Designing a nanobody against the F-box protein At1g48060

The target is the F-box protein At1g48060 from Arabidopsis thaliana.

Target sequence: MKPQEEEEKNENMARKRSKSSSSLSIPLDIATDIFLRLPAKSVVRFSCVAKHWSSITTAPYFTNSFETRPNLLFFFKEADRFFVVTVPKPNRRPNESVSHTSSQILDSYQTPYPKHSCFTIKTESVHGLICFQRGTKPIVWNPTMRKFKPLRKPDKSWESLTVFLGYDPLERTHKVVAMPCDKASDECRILTLGSADQESWRTVKTNYKHHPSRGNRKNNYGPCRCINGVLYYLAEIDRHRLIGKFAFLGHSNVKNSLPMWVLEGEKKGEWSTYNFLPLSHYDRRLEFHFKLIGITNDGELIYVPNTVFKTFEVIYIDPIRKTFSLVKYEGVADKGFRQRNGLGEDKPLRGIQYSPNHVETLLSL

Starting nanobody, numbered sequentially rather than by an antibody scheme: DVQLVESGGGLVQPGGSLRLSCVASGFTFDSYAMGWVRQAPGKGLEWVSDISYSGDTGYADSVKGRFAISRDNAKNTLYLQMNRLKPEDTAVYYCAAEIEITWSNEYEFDYAGQGTQVTVSS

In silico complex, binder last:
């Protein structure tokens, strides 16, 4: 290399460093505001490009402020791989009571299967995190950051337990709640997620000796929800109907109604029953091909196909506004998706689990 | 105290079959993921198969399609049906409770039994 070429190379490197320093002249508030408006995958991509952008997007202020609109997350395993797909909830564009639209998926990826513990009865996303349990050991998943974090056992002496995930809106922190599930107890363990340095469980007394229900393992919407910092879950007291602070989607022998029990006053514990029209009211042809999996935060019923073969369609029903939306999602289950992911083209996807109300979060671990 | 007692090992010719059993006591069996790990002569432990508390199964690539894991929660018993056995399947097989694969694709477990020897040789 000639000496002149080496000097030019060094000058170019100095200019690049000076240019990076000049780009840092953008006020932190403005740069943060720009990043807060981007999709999560774009934020992650920019974080990989420059250390300056990584320091902005990993800061607690940014990760606590970043939140996307709720989406539907679904995931399944095939062989030794775990596939994750995020689809957007439909926009509130139709003025009509019935709409059929097409939409693209937001993201899809695959990851090594975290064996032994991926199949929990709780698949609901709480502020972008999902909690699994493997026996007595909880595992927290951030699908956006593609990270799983195993937690310490809540109590080594417990032979069985169930875990719930909650979010405290005042502290802006997630809390994992563990309860023994094979005997009634008035104690639970709570662990606050935040930094990797605080993984201690604390004991909290409840108002009643109870144990959580083992849940309906055939339903993927899970036996719990967190609403405004209050954790609602199904529980067993005596041998009668489950009692707890929970919006419960029930089943009825009455063919023309779909009951839902809703806790109306958080302080008073009053329950109301709402009966919603079945799917056959909107389109008889769909009743035998779709199943109810949950409710959006806006109160919409979500129906997914019983079988996902070459197309993926989701039905959203607003029972109050009496609207029906069928969305065909492009880029999932089709030939292209299957080829990119090494999946067979001639059989349905199996073992699909769904998490409605998923928001993207950049929370580390 | 947690106890896991394996049985069903033995000597078998290549292509043969064996069914391993693991009887568990001292804990609430139906609440734990259970699995099988093995150790071939002169090698470290290798994950073979697991089954979640809800019945979902996983298999190592080397045994997929040949081995079948199952559990009977009423009898507190874990099973491993091993078909089309190969000499490379020769190992001590351990029943493990609360088995987990870490992010580095390693495994961990809180309990294991004494093991049962499986030898596949002509």

Every structure here is computed, and every outcome comes from comparing predicted interfaces rather than from measurement.

What happens when the starting nanobody takes A33->S + D56->Y + S104->D? The mutant scores just as poorly as the start, which remains the parent. The substitutions add a hydroxyl, trade an acid for an aromatic ring and place an acid in the long third binding loop. Neither design docks reliably, so there are no contacts to interpret.

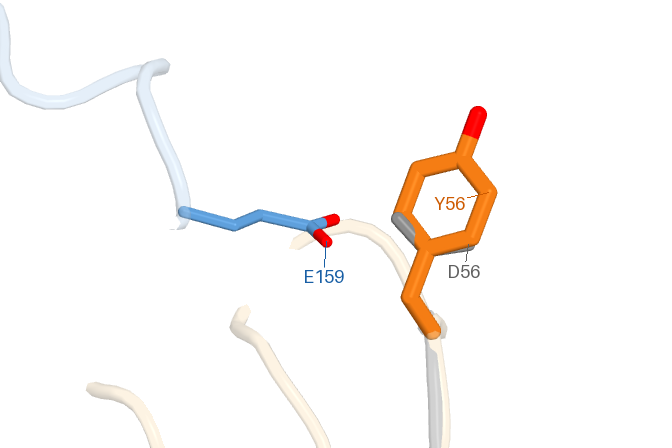
D56->Y near target E159, with the old binder laid onto the new pose, the old side chain gray, the new one orange and the target blue. Dashes in these pictures mark polar contacts in a single prediction; a bond that most other predictions lack is treated as absent in the text.

How does F27->Y + S54->E + D110->Y compare? Predicted binding is equally poor, and the parent stays. Here too a hydroxyl is added, an acid introduced and another acid replaced by tyrosine, and the nanobody's position on the target remains uncertain.

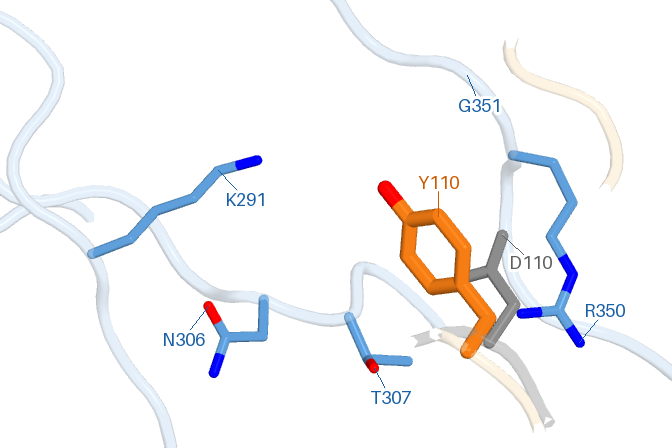
D110->Y with target K291, N306, T307 and R350, the old binder laid onto the new pose.

What about A33->S + G58->A + D61->E? This mutant is predicted to bind better and becomes the parent. A credible pose appears where there was none: binder S33 rests against target F309, and binder A58 against target F309 and P348, while binder E61 makes no lasting contact. Small side chains plausibly fit well beside these nonpolar rings, but no single substitution can take the credit.

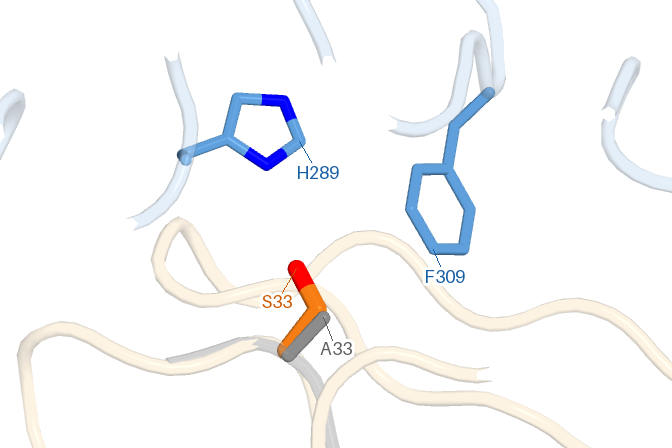
A33->S with target H289 and F309, the old binder superposed on the new pose.

Which way does Y32->W + A58->K + I99->Y + W103->E + D110->W move things? It is predicted to weaken binding and is dropped. In the parent, binder Y32 lies against target F288, the backbone of binder I99 hydrogen-bonds to target T307 and R350, and binder D110 forms a salt bridge with target R217. Binder W103 nestles among target F75, F76, F82, Y113 and F119. The mutant has no dependable pose. A charged glutamate should suit that aromatic pocket badly, though any of the other substitutions could contribute.

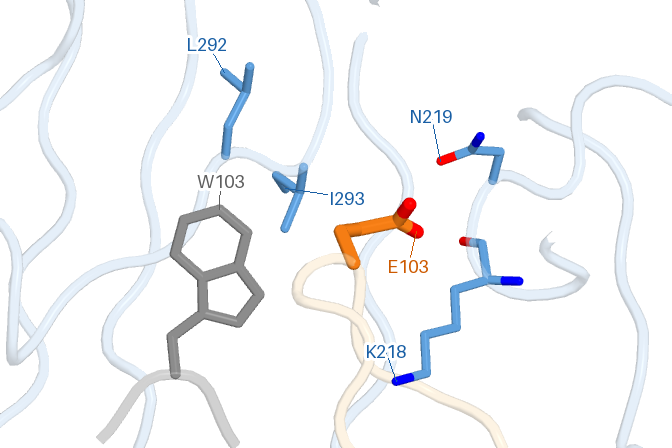
W103->E with target K218, N219, L292 and I293, the old binder laid onto the new pose.

What follows from A58->G + E61->D + E98->Q + S104->D + Y107->W? The modelled interaction gets far stronger, and this mutant is the new parent. Binder E98 hydrogen-bonded to target N306, whereas Q98 bonds to the backbone of target F288, perhaps because an amide can donate a hydrogen bond and a carboxylate cannot. Binder S104 only grazed target C118, but D104 forms a salt bridge with target R217. Binder W107 lays its broad ring against target R350, where tyrosine had no steady partner.

Binder positions 58 and 61 return to their starting residues, so the earlier substitutions there are dispensable in this setting. Elsewhere, binder Y59 gains a backbone hydrogen bond with target D346, and binder S33 leaves target F309. The gain belongs to the whole set.

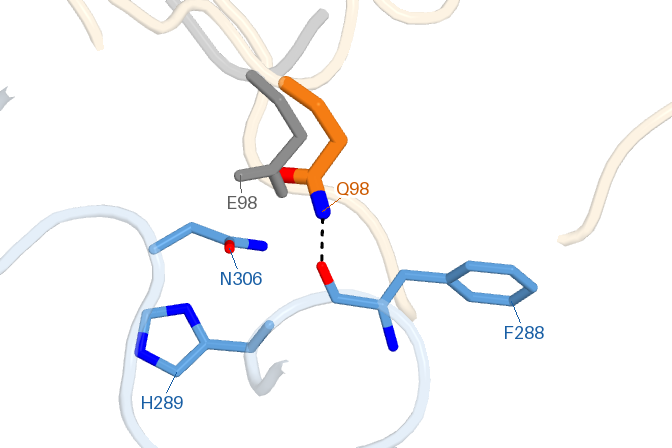
E98->Q with target F288, H289 and N306.

What would you expect of E100->N + W103->F + E106->V? Predicted binding is about the same, so the parent stays. Binder N100 loses the glutamate's hydrogen bond to target T307, while binder V106 sits more closely against target R217 than E106 did. Binder F103 keeps most of the tryptophan's pocket contacts and its backbone bond to target K77, suggesting that another nonpolar aromatic ring can serve here.

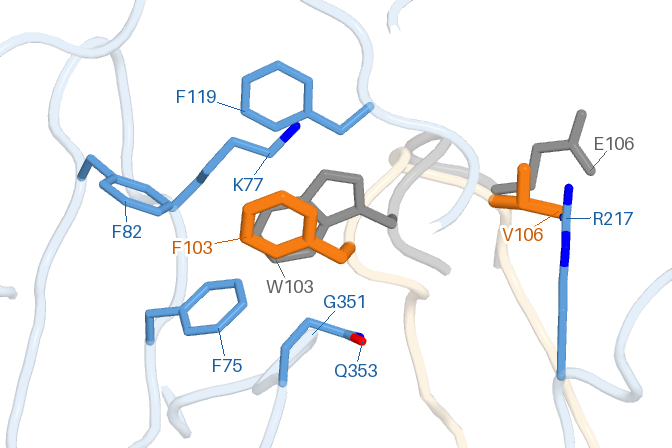
W103->F + E106->V with target F75, K77, F82, F119 and R217.

And D50->E + D104->E + N105->G? The mutant scores level with the parent and is not kept. Binder E50 preserves the contact with target F309 and the salt bridge to target R350, and binder E104 still pairs with target R217. Charge may matter more than length at these positions. Binder N105 only brushed target K77, so glycine has little to lose.

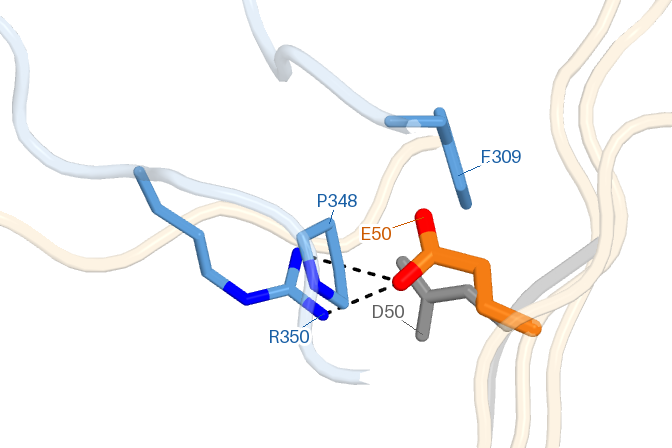
D50->E with target F309, P348 and R350.

What does Q98->E + T102->V do? It is predicted to bind far worse, and the parent stands. Binder Q98 had bonded to the backbone of target F288, while binder T102 hardly reached target R217; now the nanobody cannot be placed with confidence. Losing the amide donor is a reasonable explanation. However, an earlier parent docked with E98, and the valine, which removes a hydroxyl, may share responsibility.

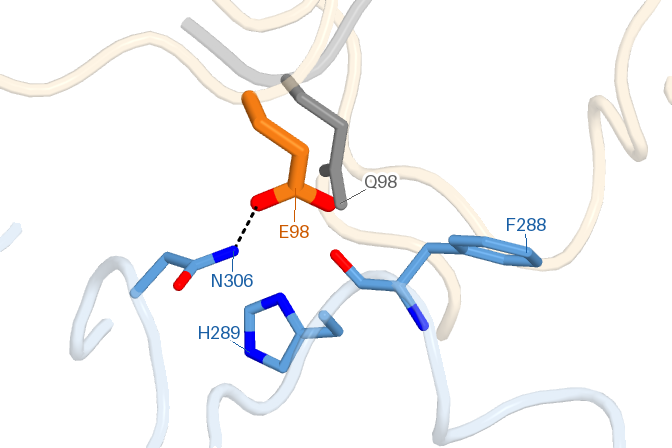
Q98->E with target F288, H289 and N306.

How does S31->T + S54->R fare? The pair is predicted to strengthen binding and is carried forward. Binder S31 skimmed the target helix at R284 and R285, and threonine, with its extra methyl group, settles against both. Binder S54 had no stable contact, whereas R54 reaches out to hydrogen-bond with target T311 and form a salt bridge with target E313. Binder Y53 also gains packing and a backbone hydrogen bond with target R285. Closer fit and complementary charge may both help, but their shares cannot be separated.

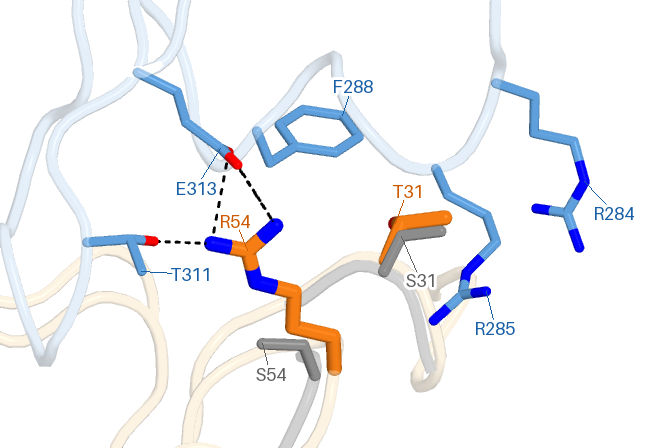
S31->T + S54->R with target R284, R285, F288, T311 and E313.

Where does T31->S + S33->N + R54->S land? It scores below the parent and is discarded. Binder N33 gains a hydrogen bond to target H289, which serine scarcely touched. But binder S31 gives up target R284, and binder S54 loses the links to target T311 and E313. The new bond apparently fails to make up for those reversions.

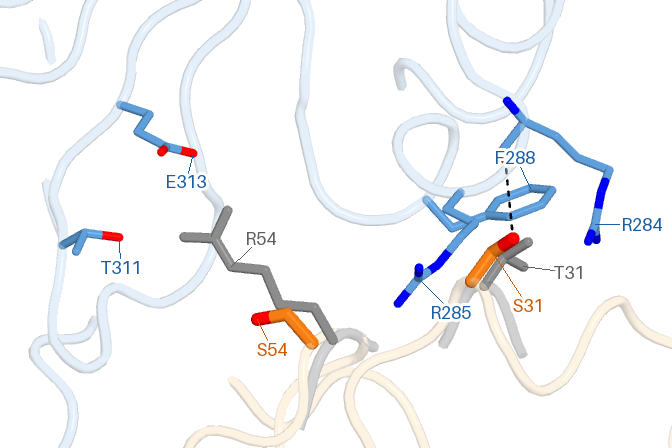
T31->S + R54->S with target R284, R285, F288, T311 and E313.

What is the effect of I99->E + E100->Q + W103->Y? The modelled interaction gets far weaker, and the parent is retained. Binder I99 had bonded through its backbone to target R350, binder E100 lay against target N306, and binder W103 filled the aromatic pocket. No reliable pose survives. Since phenylalanine was tolerated at 103, the trouble could be tyrosine's polar hydroxyl, or equally the new charge at 99; these combined changes leave the cause open.

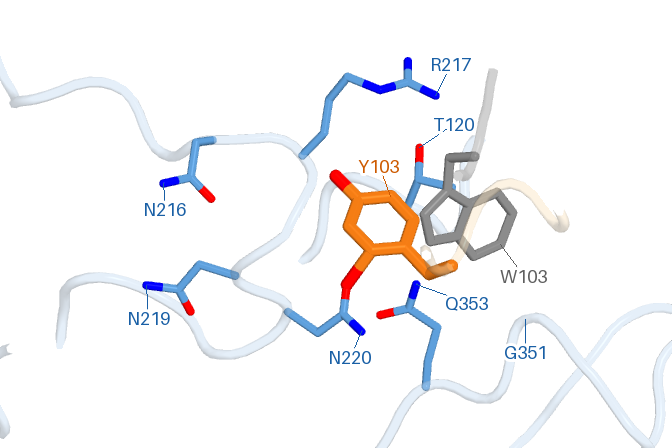
W103->Y with target T120, R217, G351 and Q353, the old binder superposed on the new pose.

What comes of D104->E + E106->Q? Predicted binding is essentially unchanged, and neither substitution is kept. In this parent neither binder residue has a steady contact, so the earlier bridge from binder D104 to target R217 is already absent. The longer E104 reaches target T120, binder Q106 stays free, and binder Y53 loses its backbone bond to target R285. Both substituted positions appear tolerant.

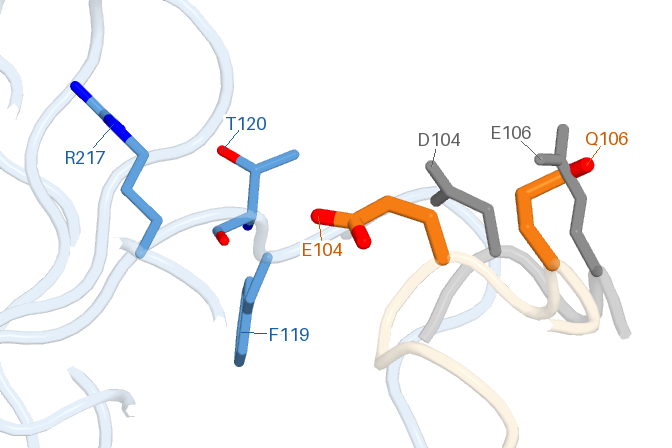
D104->E + E106->Q with target F119, T120 and R217.

What about E108->Q alone? The mutant scores about even with the parent, which stays. Binder E108 lay against target R217 in a salt bridge, and the neutral glutamine makes only glancing contact. That bridge may be worth little, as is common for exposed charge pairs, or new packing elsewhere, such as binder W103 against target G351, may offset its loss.

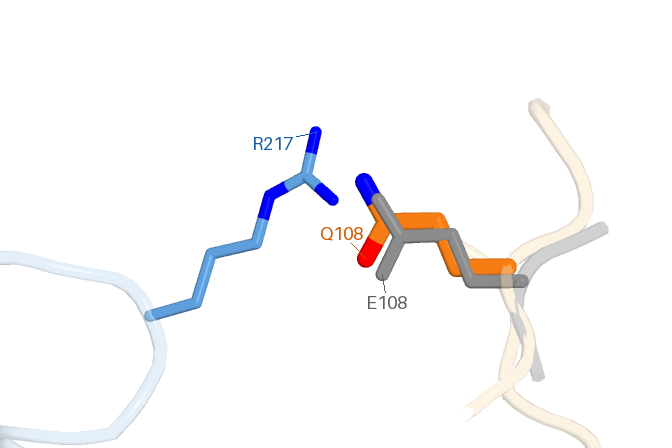
E108->Q with target R217.

And D104->E + E108->Q together? The modelled interaction is much the same, and the parent is kept. Binder E104 meets target F119, where aspartate had no partner, while binder Q108 loses target R217 and merely brushes target K218. Elsewhere, binder K64 gains a salt bridge to target E345 and binder R54 loses its hydrogen bond to target T311. Contacts can evidently rearrange without a net predicted gain.

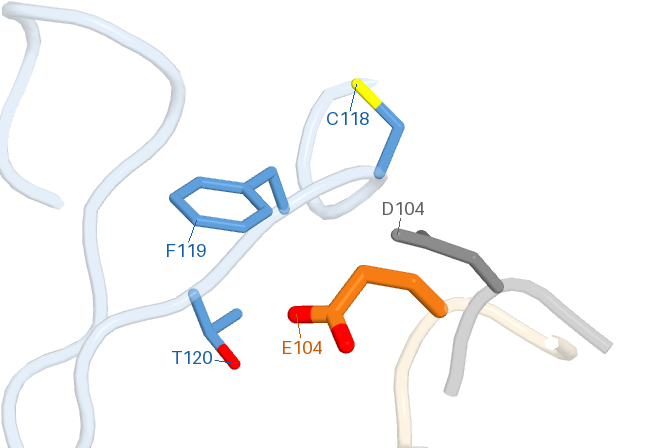
D104->E with target C118, F119 and T120.

The best design overall is therefore the parent established by S31->T + S54->R. It differs from the start by S31->T + A33->S + S54->R + E98->Q + S104->D + Y107->W and is predicted to bind far better, although its interface is modelled with only moderate confidence.

Final sequence: DVQLVESGGGLVQPGGSLRLSCVASGFTFDTYSMGWVRQAPGKGLEWVSDISYRGDTGYADSVKGRFAISRDNAKNTLYLQMNRLKPEDTAVYYCAAQIEITWDNEWEFDYAGQGTQVTVSS

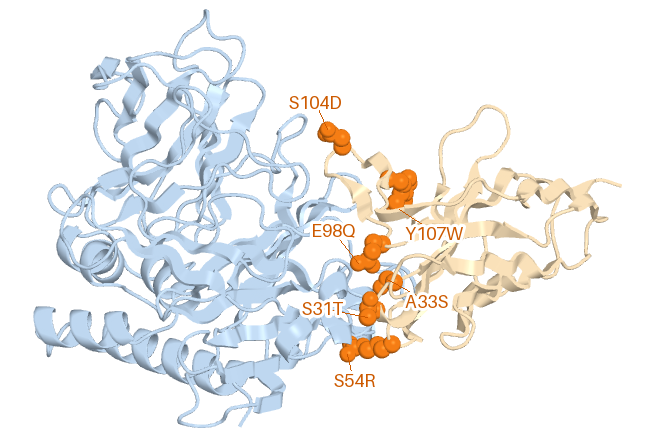
The whole final complex, with the target pale blue, the binder pale orange and the side chains that differ from the start as orange spheres.

So what does this target want from a binder? The predictions favor a nonpolar aromatic ring at binder position 103, tryptophan or perhaps phenylalanine, in the pocket around target F75, F76, F82 and F119. Along the target helix from R284 to H289, they favor threonine at binder 31 and glutamine at binder 98, supported by binder Y32 and Y53. They also favor a long positive side chain at binder 54 for target E313, and an acid at binder 50 with tryptophan at binder 107 around target R350. Binder positions 104, 105, 106 and 108 accept the alternatives tried in the later parents.

The predictions argue against glutamate at binder 98 or 99, glutamate or tyrosine at 103, and a return to serine at 31 and 54. Each of these warnings comes from substitutions made in combination, so each remains an inference about the individual residue.